Minibinder variants against a plant autophagy-related protein

The target was an autophagy-related protein from Mesangiospermae: MAKSSFKLEHPLERRQAEAARIREKYPDRIPVIVEKAERSDIPDIDKKKYLVPADLTVGQFVYVVRKRIKLSAEKAIFIFVKNTLPSTAAMMSAIYEESKDEDGFLYMTYSGENTFGSM

The starting minibinder, the first template, was: EEEVKKEYNEVTLKDVMFTPDFIRTAVLQSIIILLDIIKANGGNVSLEFIISYIKGFLKHMADRAIRDKEYAKKRDQ

Modelled complex:
Amino acid sequence: MAKSSFKLEHPLERRQAEAARIREKYPDRIPVIVEKAERSDIPDIDKKKYLVPADLTVGQFVYVVRKRIKLSAEKAIFIFVKNTLPSTAAMMSAIYEESKDEDGFLYMTYSGENTFGSM
Amino acid sequence: EEEVKKEYNEVTLKDVMFTPDFIRTAVLQSIIILLDIIKANGGNVSLEFIISYIKGFLKHMADRAIRDKEYAKKRDQ
């Protein structure tokens, strides 16, 4: 089963260099990698790389992702950070500082179902 | 120089203005998530958790309304 994650496609050193360059050039932005959960029947996203304002909330970012994948208003989307569902009121900057990867990106996974409990 | 803009989706506060559509979507999403949490726990969710969840969502929406007012003020100057 081939992994489609950004980490599989790019070595750590390259990811670290990219994130560092982004943070230096855009210090008021947060670099986010958004990927679909492996077994979800939700539409694929065409671009996985995002630059978000530091004061954007998780709920606002969820809205952006919904629009990008053209999700019907009656369908839910769940966006996870490290297999946990963050508060919609949380600031993206706070999530970044708490949960950023060692490479400097914030990784988020979206799904049409709340599947973190399937461990 | 320009490749960052082509590789990345740049999100701005314009994309998330406090519109009726944003409000409706946020409310529906919040309700569905809460129901899913309750379902995933077999209905074993305390009233305290539910109240805290709703209070957090209401605070979020109130804070967002204030920030959207500040954004509109900045745009109009």
């Amino acid at each position: 089963m081939a992994k489609s994650s950004f980490k599989l496609e790019h070595p750590l050193e390259r990811r670290q260099a990219e994130a560092a360059r982004i943070r230096e050039k855009y210090p008021d932005r947060i670099p986010v990698i958004v990927e679909k959960a492996e077994r979800s029947d939700i539409p694929d996203i065409d671009k996985k790389k995002y630059l978000v304002p530091a004061d954007l909330t998780v709920g606002q970012f969820v809205y952006v992702v919904r629009k990008r994948i053209k999700l019907s208003a009656e369908k839910a989307i769940f966006i996870f950070v490290k297999n946990t569902l963050p508060s919609t009121a949380a600031m993206m900057s706070a999530i970044y500082e708490e949960s950023k990867d060692e490479d400097g990106f914030l990784y988020m996974t979206y799904s049409g179902e709340n599947t973190f409990g399937s461990m | 120089e320009e490749e960052v803009k082509k590789e990345y989706n740049e999100v701005t506060l314009k994309d998330v203005m406090f519109t009726p559509d944003f409000i409706r979507t946020a409310v529906l999403q919040s309700i569905i998530i809460l129901l899913d949490i309750i379902k995933a726990n077999g209905g074993n969710v305390s009233l305290e958790f539910i109240i805290s969840y709703i209070k957090g969502f209401l605070k979020h929406m109130a804070d967002r309304a204030i920030r959207d007012k500040e954004y509109a003020k900045k745009r109009d100057q």

All structures and outcomes here were predicted, and none came from a binding measurement.

Design 1 combined the binder substitutions Y8W, N9R and V11T and gave a predicted loss. In the template, these loop residues lay along a target strand, with Y8 against target I22, L51 and F105, and N9 and V11 hydrogen-bonded to the strand's backbone. The variant could not be placed reliably, leaving the cause unresolved.

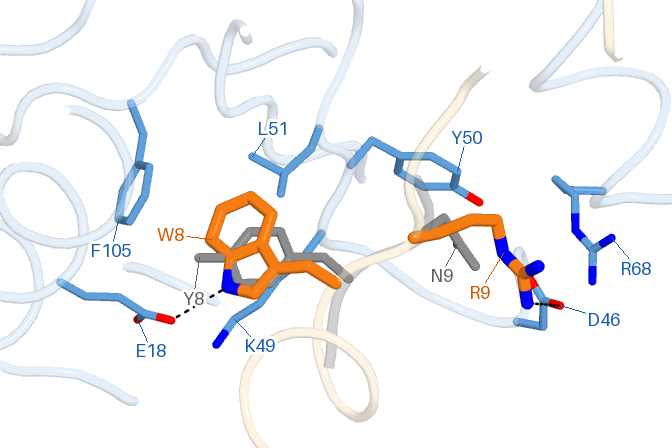
Y8W and N9R are shown with target E18, Y50 and R68, with old side chains gray, new ones orange and target residues blue. Here and below, any dashes link polar atoms that lie close in one sampled model; the discussion ignores those that don't recur across predictions.

Design 2, with E7Y and F22V, scored about level with the template. Binder E7 had formed a salt bridge with target K49 near the like-charged E18, while F22 had rested on target Q60 and Y63. With the new pose uncertain, contacts could not explain the tie.

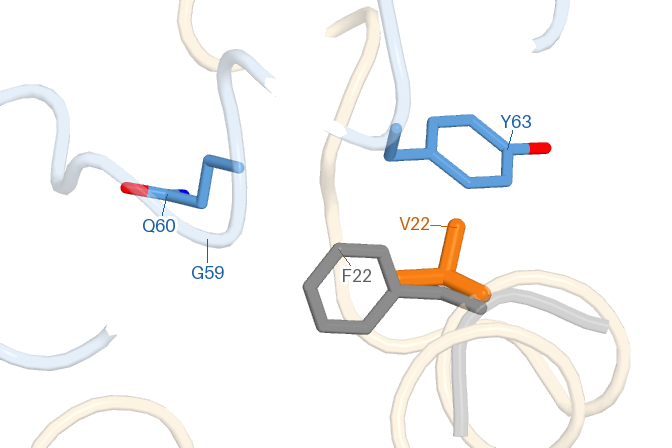
F22V is shown with target G59, Q60 and Y63.

Design 3 paired E7F with V11T and was expected to be a weaker binder. V11 had nestled among target V52, P53, L56 and V64. Threonine's hydroxyl may suit this nonpolar patch poorly, but no dependable pose emerged and E7F may have contributed.

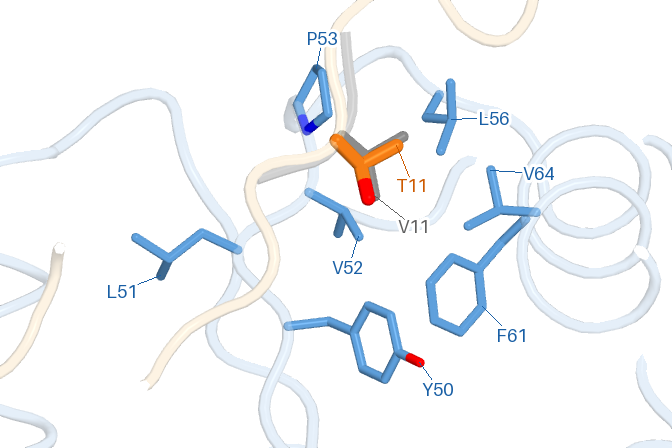
V11T is shown with target V52, P53, L56 and V64.

Design 4 carried Y8F alone and brought no clear predicted change. Tyrosine's hydrogen bond to target E18 may therefore be dispensable if the ring remains, although phenylalanine's placement was uncertain.

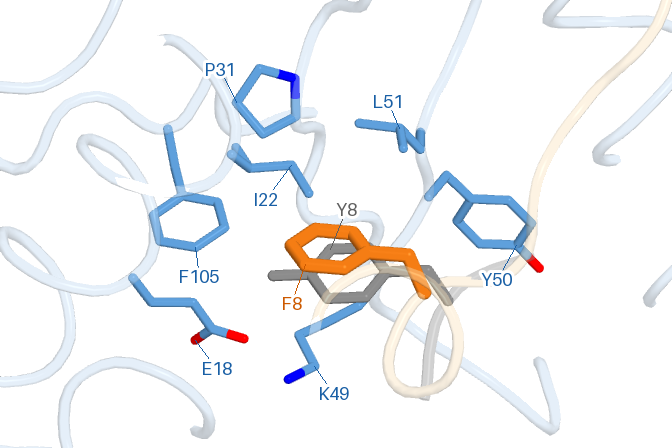
Y8F is shown with target E18, I22, L51 and F105.

Design 5 placed L28N in the binder's second helix and roughly tied with the template. Both side chains only grazed target A73, so there was apparently little to lose.

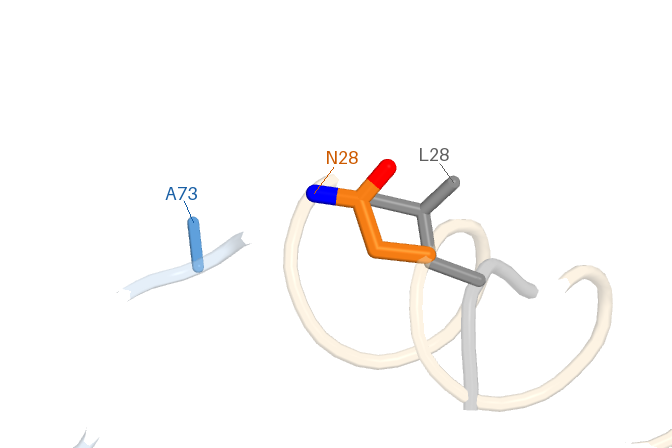
L28N is shown with target A73.

Design 6 introduced I32H in the same helix, was predicted to stabilize the complex and became the template. Isoleucine had rested on target A76. Histidine kept that contact, reached E74 and K75, and hydrogen-bonded to the A73 backbone, suggesting that this target loop suits a polar partner. Nearby, binder I33 lost contact with target F78.

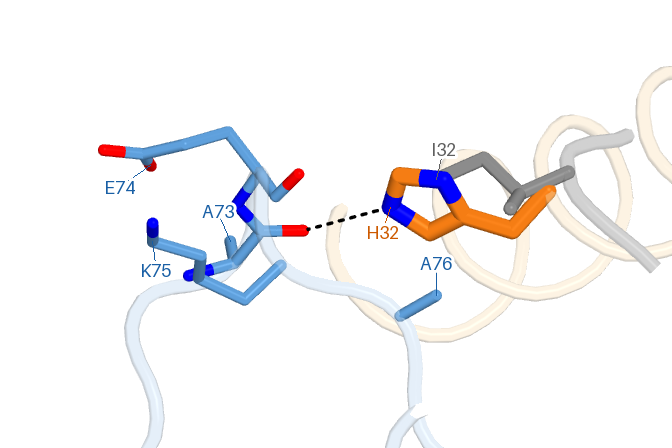
I32H is shown with target A73, E74, K75 and A76.

Design 7 combined V4A, N9D and D21E, with essentially no change by the score. Binder D9 and D15 gained salt bridges to target R68. However, A4 lost valine's packing on target I22 and Y26, and E21 lost aspartate's bonds to target Y63 and K67. These effects may have cancelled.

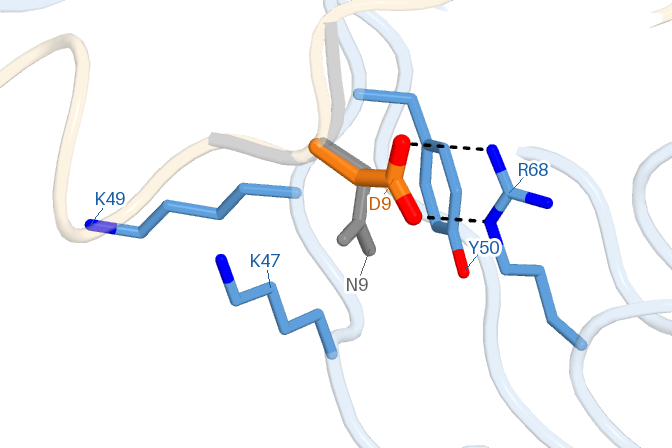
N9D is shown with target K47, K49, Y50 and R68.

Design 8, Y8R, produced a large predicted loss. Arginine had no trustworthy pose, but a flexible, charged side chain is probably a poor replacement for a ring in the pocket lined by target I22, L51 and F105.

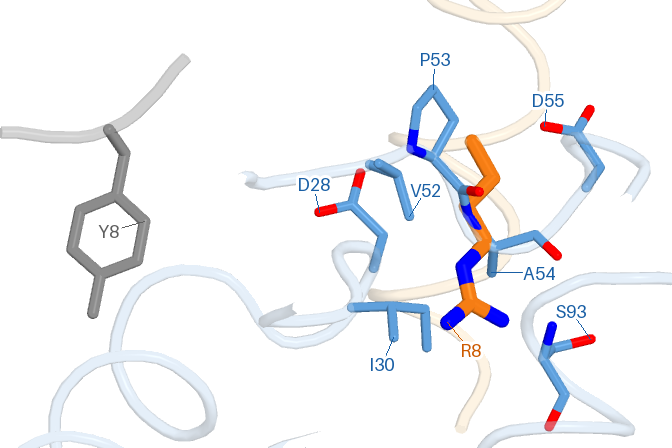
Y8R, overlaid on the template's pose, is shown with target D28, V52 and D55.

Design 9 joined Y8R with N9W and was far inferior to the template by the score. N9 had paired with the backbone of target K49 and L51. The variant's position was unresolved, and since Y8R alone was so costly, tryptophan's effect remained unknown.

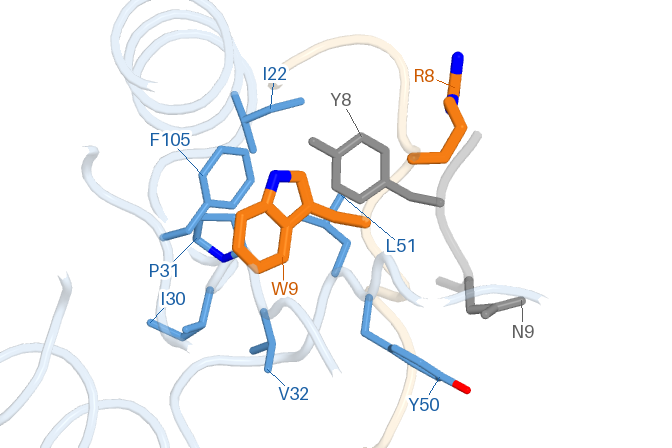
N9W and Y8R, overlaid on the template's pose, are shown with target I22, Y50 and F105.

Design 10, H32N, left predicted affinity about the same, and the template kept histidine. Asparagine still touched target A76 and bonded to the backbone of E74 instead of A73. Either polar residue seemed able to engage this loop.

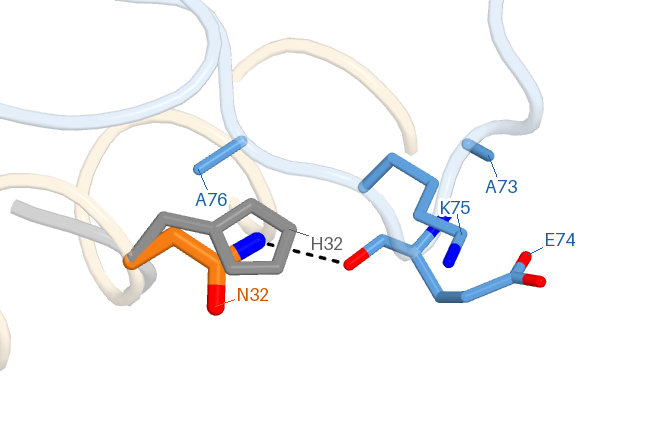
H32N is shown with target A73, E74, K75 and A76.

Design 11 carried V11M and was expected to reduce affinity sharply. No reliable pose was obtained, but the target hollow around V52, P53 and V64, which had held the compact valine, may be too small for methionine.

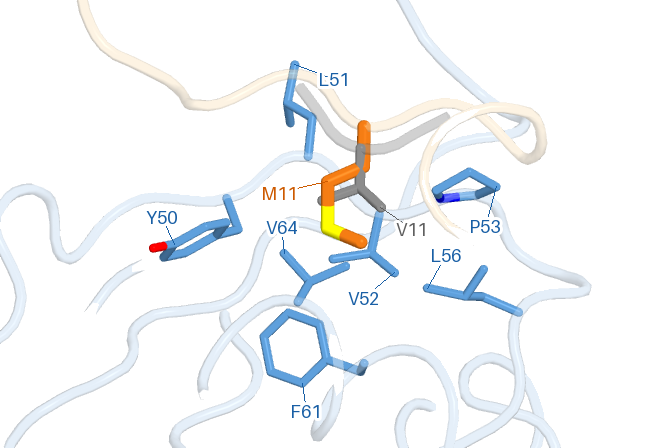
V11M is shown with target V52, P53, L56 and V64.

Design 12 put L13Y in the binder's loop, giving a predicted gain that was carried forward. Leucine had only brushed target D55 and L56, whereas tyrosine lay against both, reached P53 and hydrogen-bonded to D55. Its longer ring and polar tip plausibly suited this mixed surface. Binder Y71 and K74 also gained bonds to target D55.

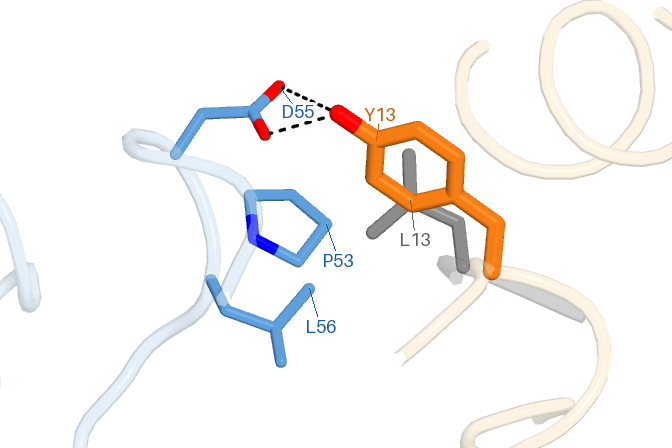
L13Y is shown with target P53, D55 and L56.

Design 13, with Y13L and L28R, was predicted to destabilize the complex. It removed the tyrosine bonded to target D55 and introduced a charge where leucine had met target A73. The reversal probably contributed, but the pose was uncertain and arginine's share unknown.

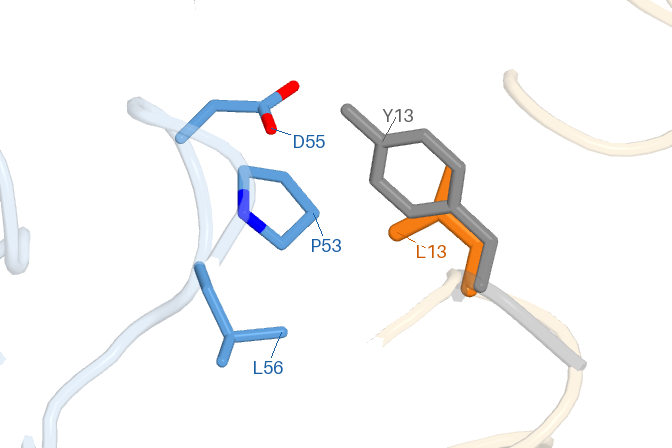
Y13L is shown with target P53, D55 and L56.

Design 14 combined D36A and R64L, was expected to be a much stronger binder and became the template. Binder position 36, in the second helix, still contacted target F78 and N114, though without its hydrogen bond to N114. Position 64, in the third, stayed against target Q60, and binder H60 reached target T88. Removing charges from packed positions may have helped, but neither substitution was tested alone.

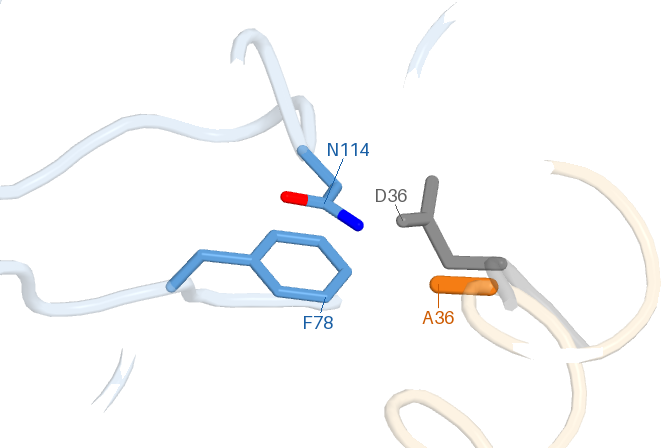
D36A is shown with target F78 and N114.

Design 15 brought together E1D, N9D and A26Q and was expected to enhance affinity, so all three entered the template. E1 had scarcely reached the target, whereas D1 formed salt bridges with its R21 and K25. Binder D9 kept the backbone pairing and added a salt bridge to target R68. Q26 hydrogen-bonded to the target G59 backbone, where alanine had made no lasting contact. Better charge matching was a plausible reason, though the individual effects were not separated.

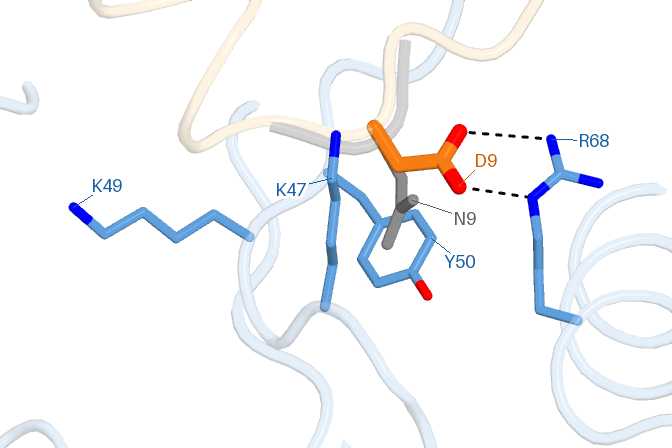
N9D is shown with target K47, K49, Y50 and R68.

Design 16 altered the second helix with D21T, T25Y and Q26W, and the predicted loss was large. T21 gave up the bonds to target Y63 and K67, Y25 lost contact with target R66, and W26 lay on target G59 without glutamine's hydrogen bond. The salt bridge from binder R24 to target E74 also disappeared. Added bulk apparently could not replace these polar contacts.

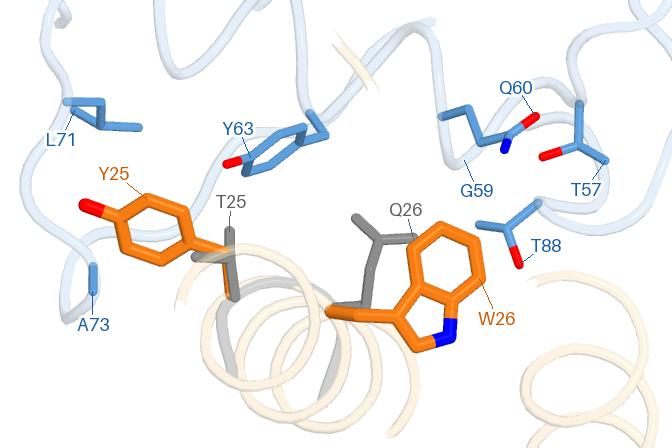
T25Y and Q26W are shown with target G59, Y63 and A73.

Design 17, with Y8D, Y13D and Q29W, was predicted to destabilize the complex severely. D8 formed a salt bridge with target K49, but lost most of the ring's packing and sat near the negative E18. Binder D13 made no persistent contact. W29 touched more of the target but lost the hydrogen bond to its R66. Removing both tyrosines probably mattered, in line with the single substitutions at those positions.

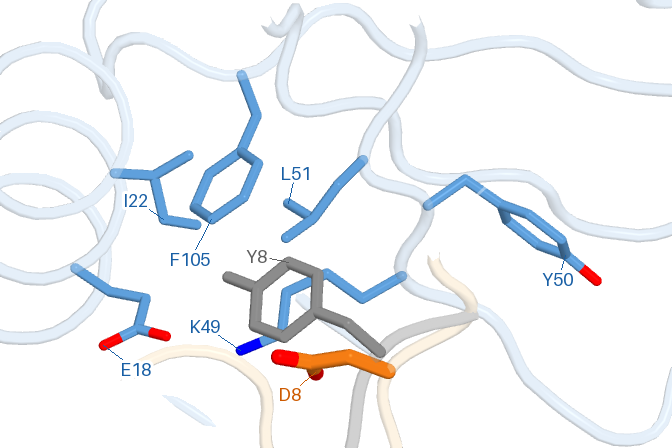
Y8D is shown with target E18, I22, K49 and F105.

Design 18 paired E7Y with T25I and scored much like the template, which was retained. Y7 lost both the attraction to target K49 and the repulsion from target E18, possibly an even trade. I25 met target Y63, R66 and A73, as the similarly branched threonine had.

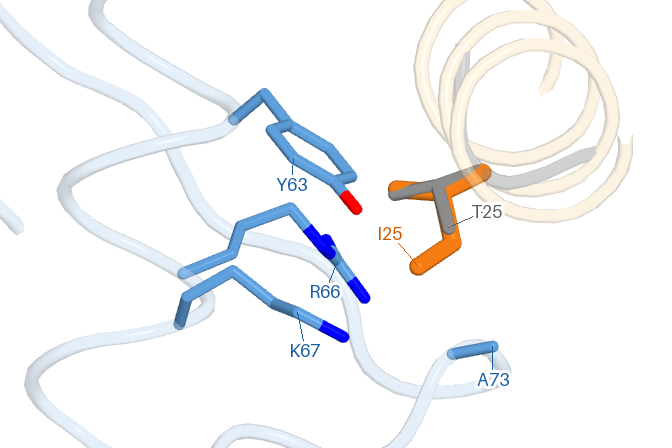
T25I is shown with target Y63, R66, K67 and A73.

Design 15 was the best overall and far superior to the start by the score, with a confidently modelled interface. It carried E1D, N9D, L13Y, A26Q, I32H, D36A and R64L.

Its sequence was: DEEVKKEYDEVTYKDVMFTPDFIRTQVLQSIHILLAIIKANGGNVSLEFIISYIKGFLKHMADLAIRDKEYAKKRDQ

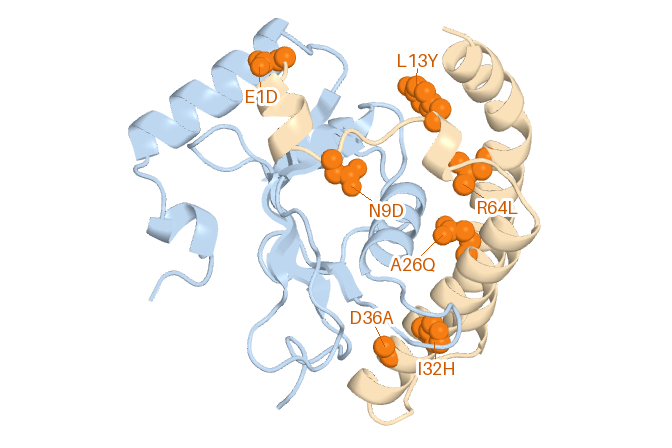
The final complex is shown with the target pale blue, the binder pale orange and side chains differing from the start as orange spheres.

The predictions favored a binder loop paired with the target strand at K49 and L51 and anchored by tyrosine or phenylalanine at binder position 8 and valine at 11. They also favored tyrosine at 13, against target P53, D55 and L56, and histidine or asparagine at 32 to bond with the target's backbone.

Support for other preferences came only from combined substitutions. These were aspartates at binder positions 1, 9 and 21 facing basic target residues, glutamines at 26 and 29 for backbone hydrogen bonds, and nonpolar residues at 36 and 64. The predictions argued most clearly against a charge at 8 or methionine at 11, and also disfavored replacing several of the second helix's polar contacts at once with bulky rings.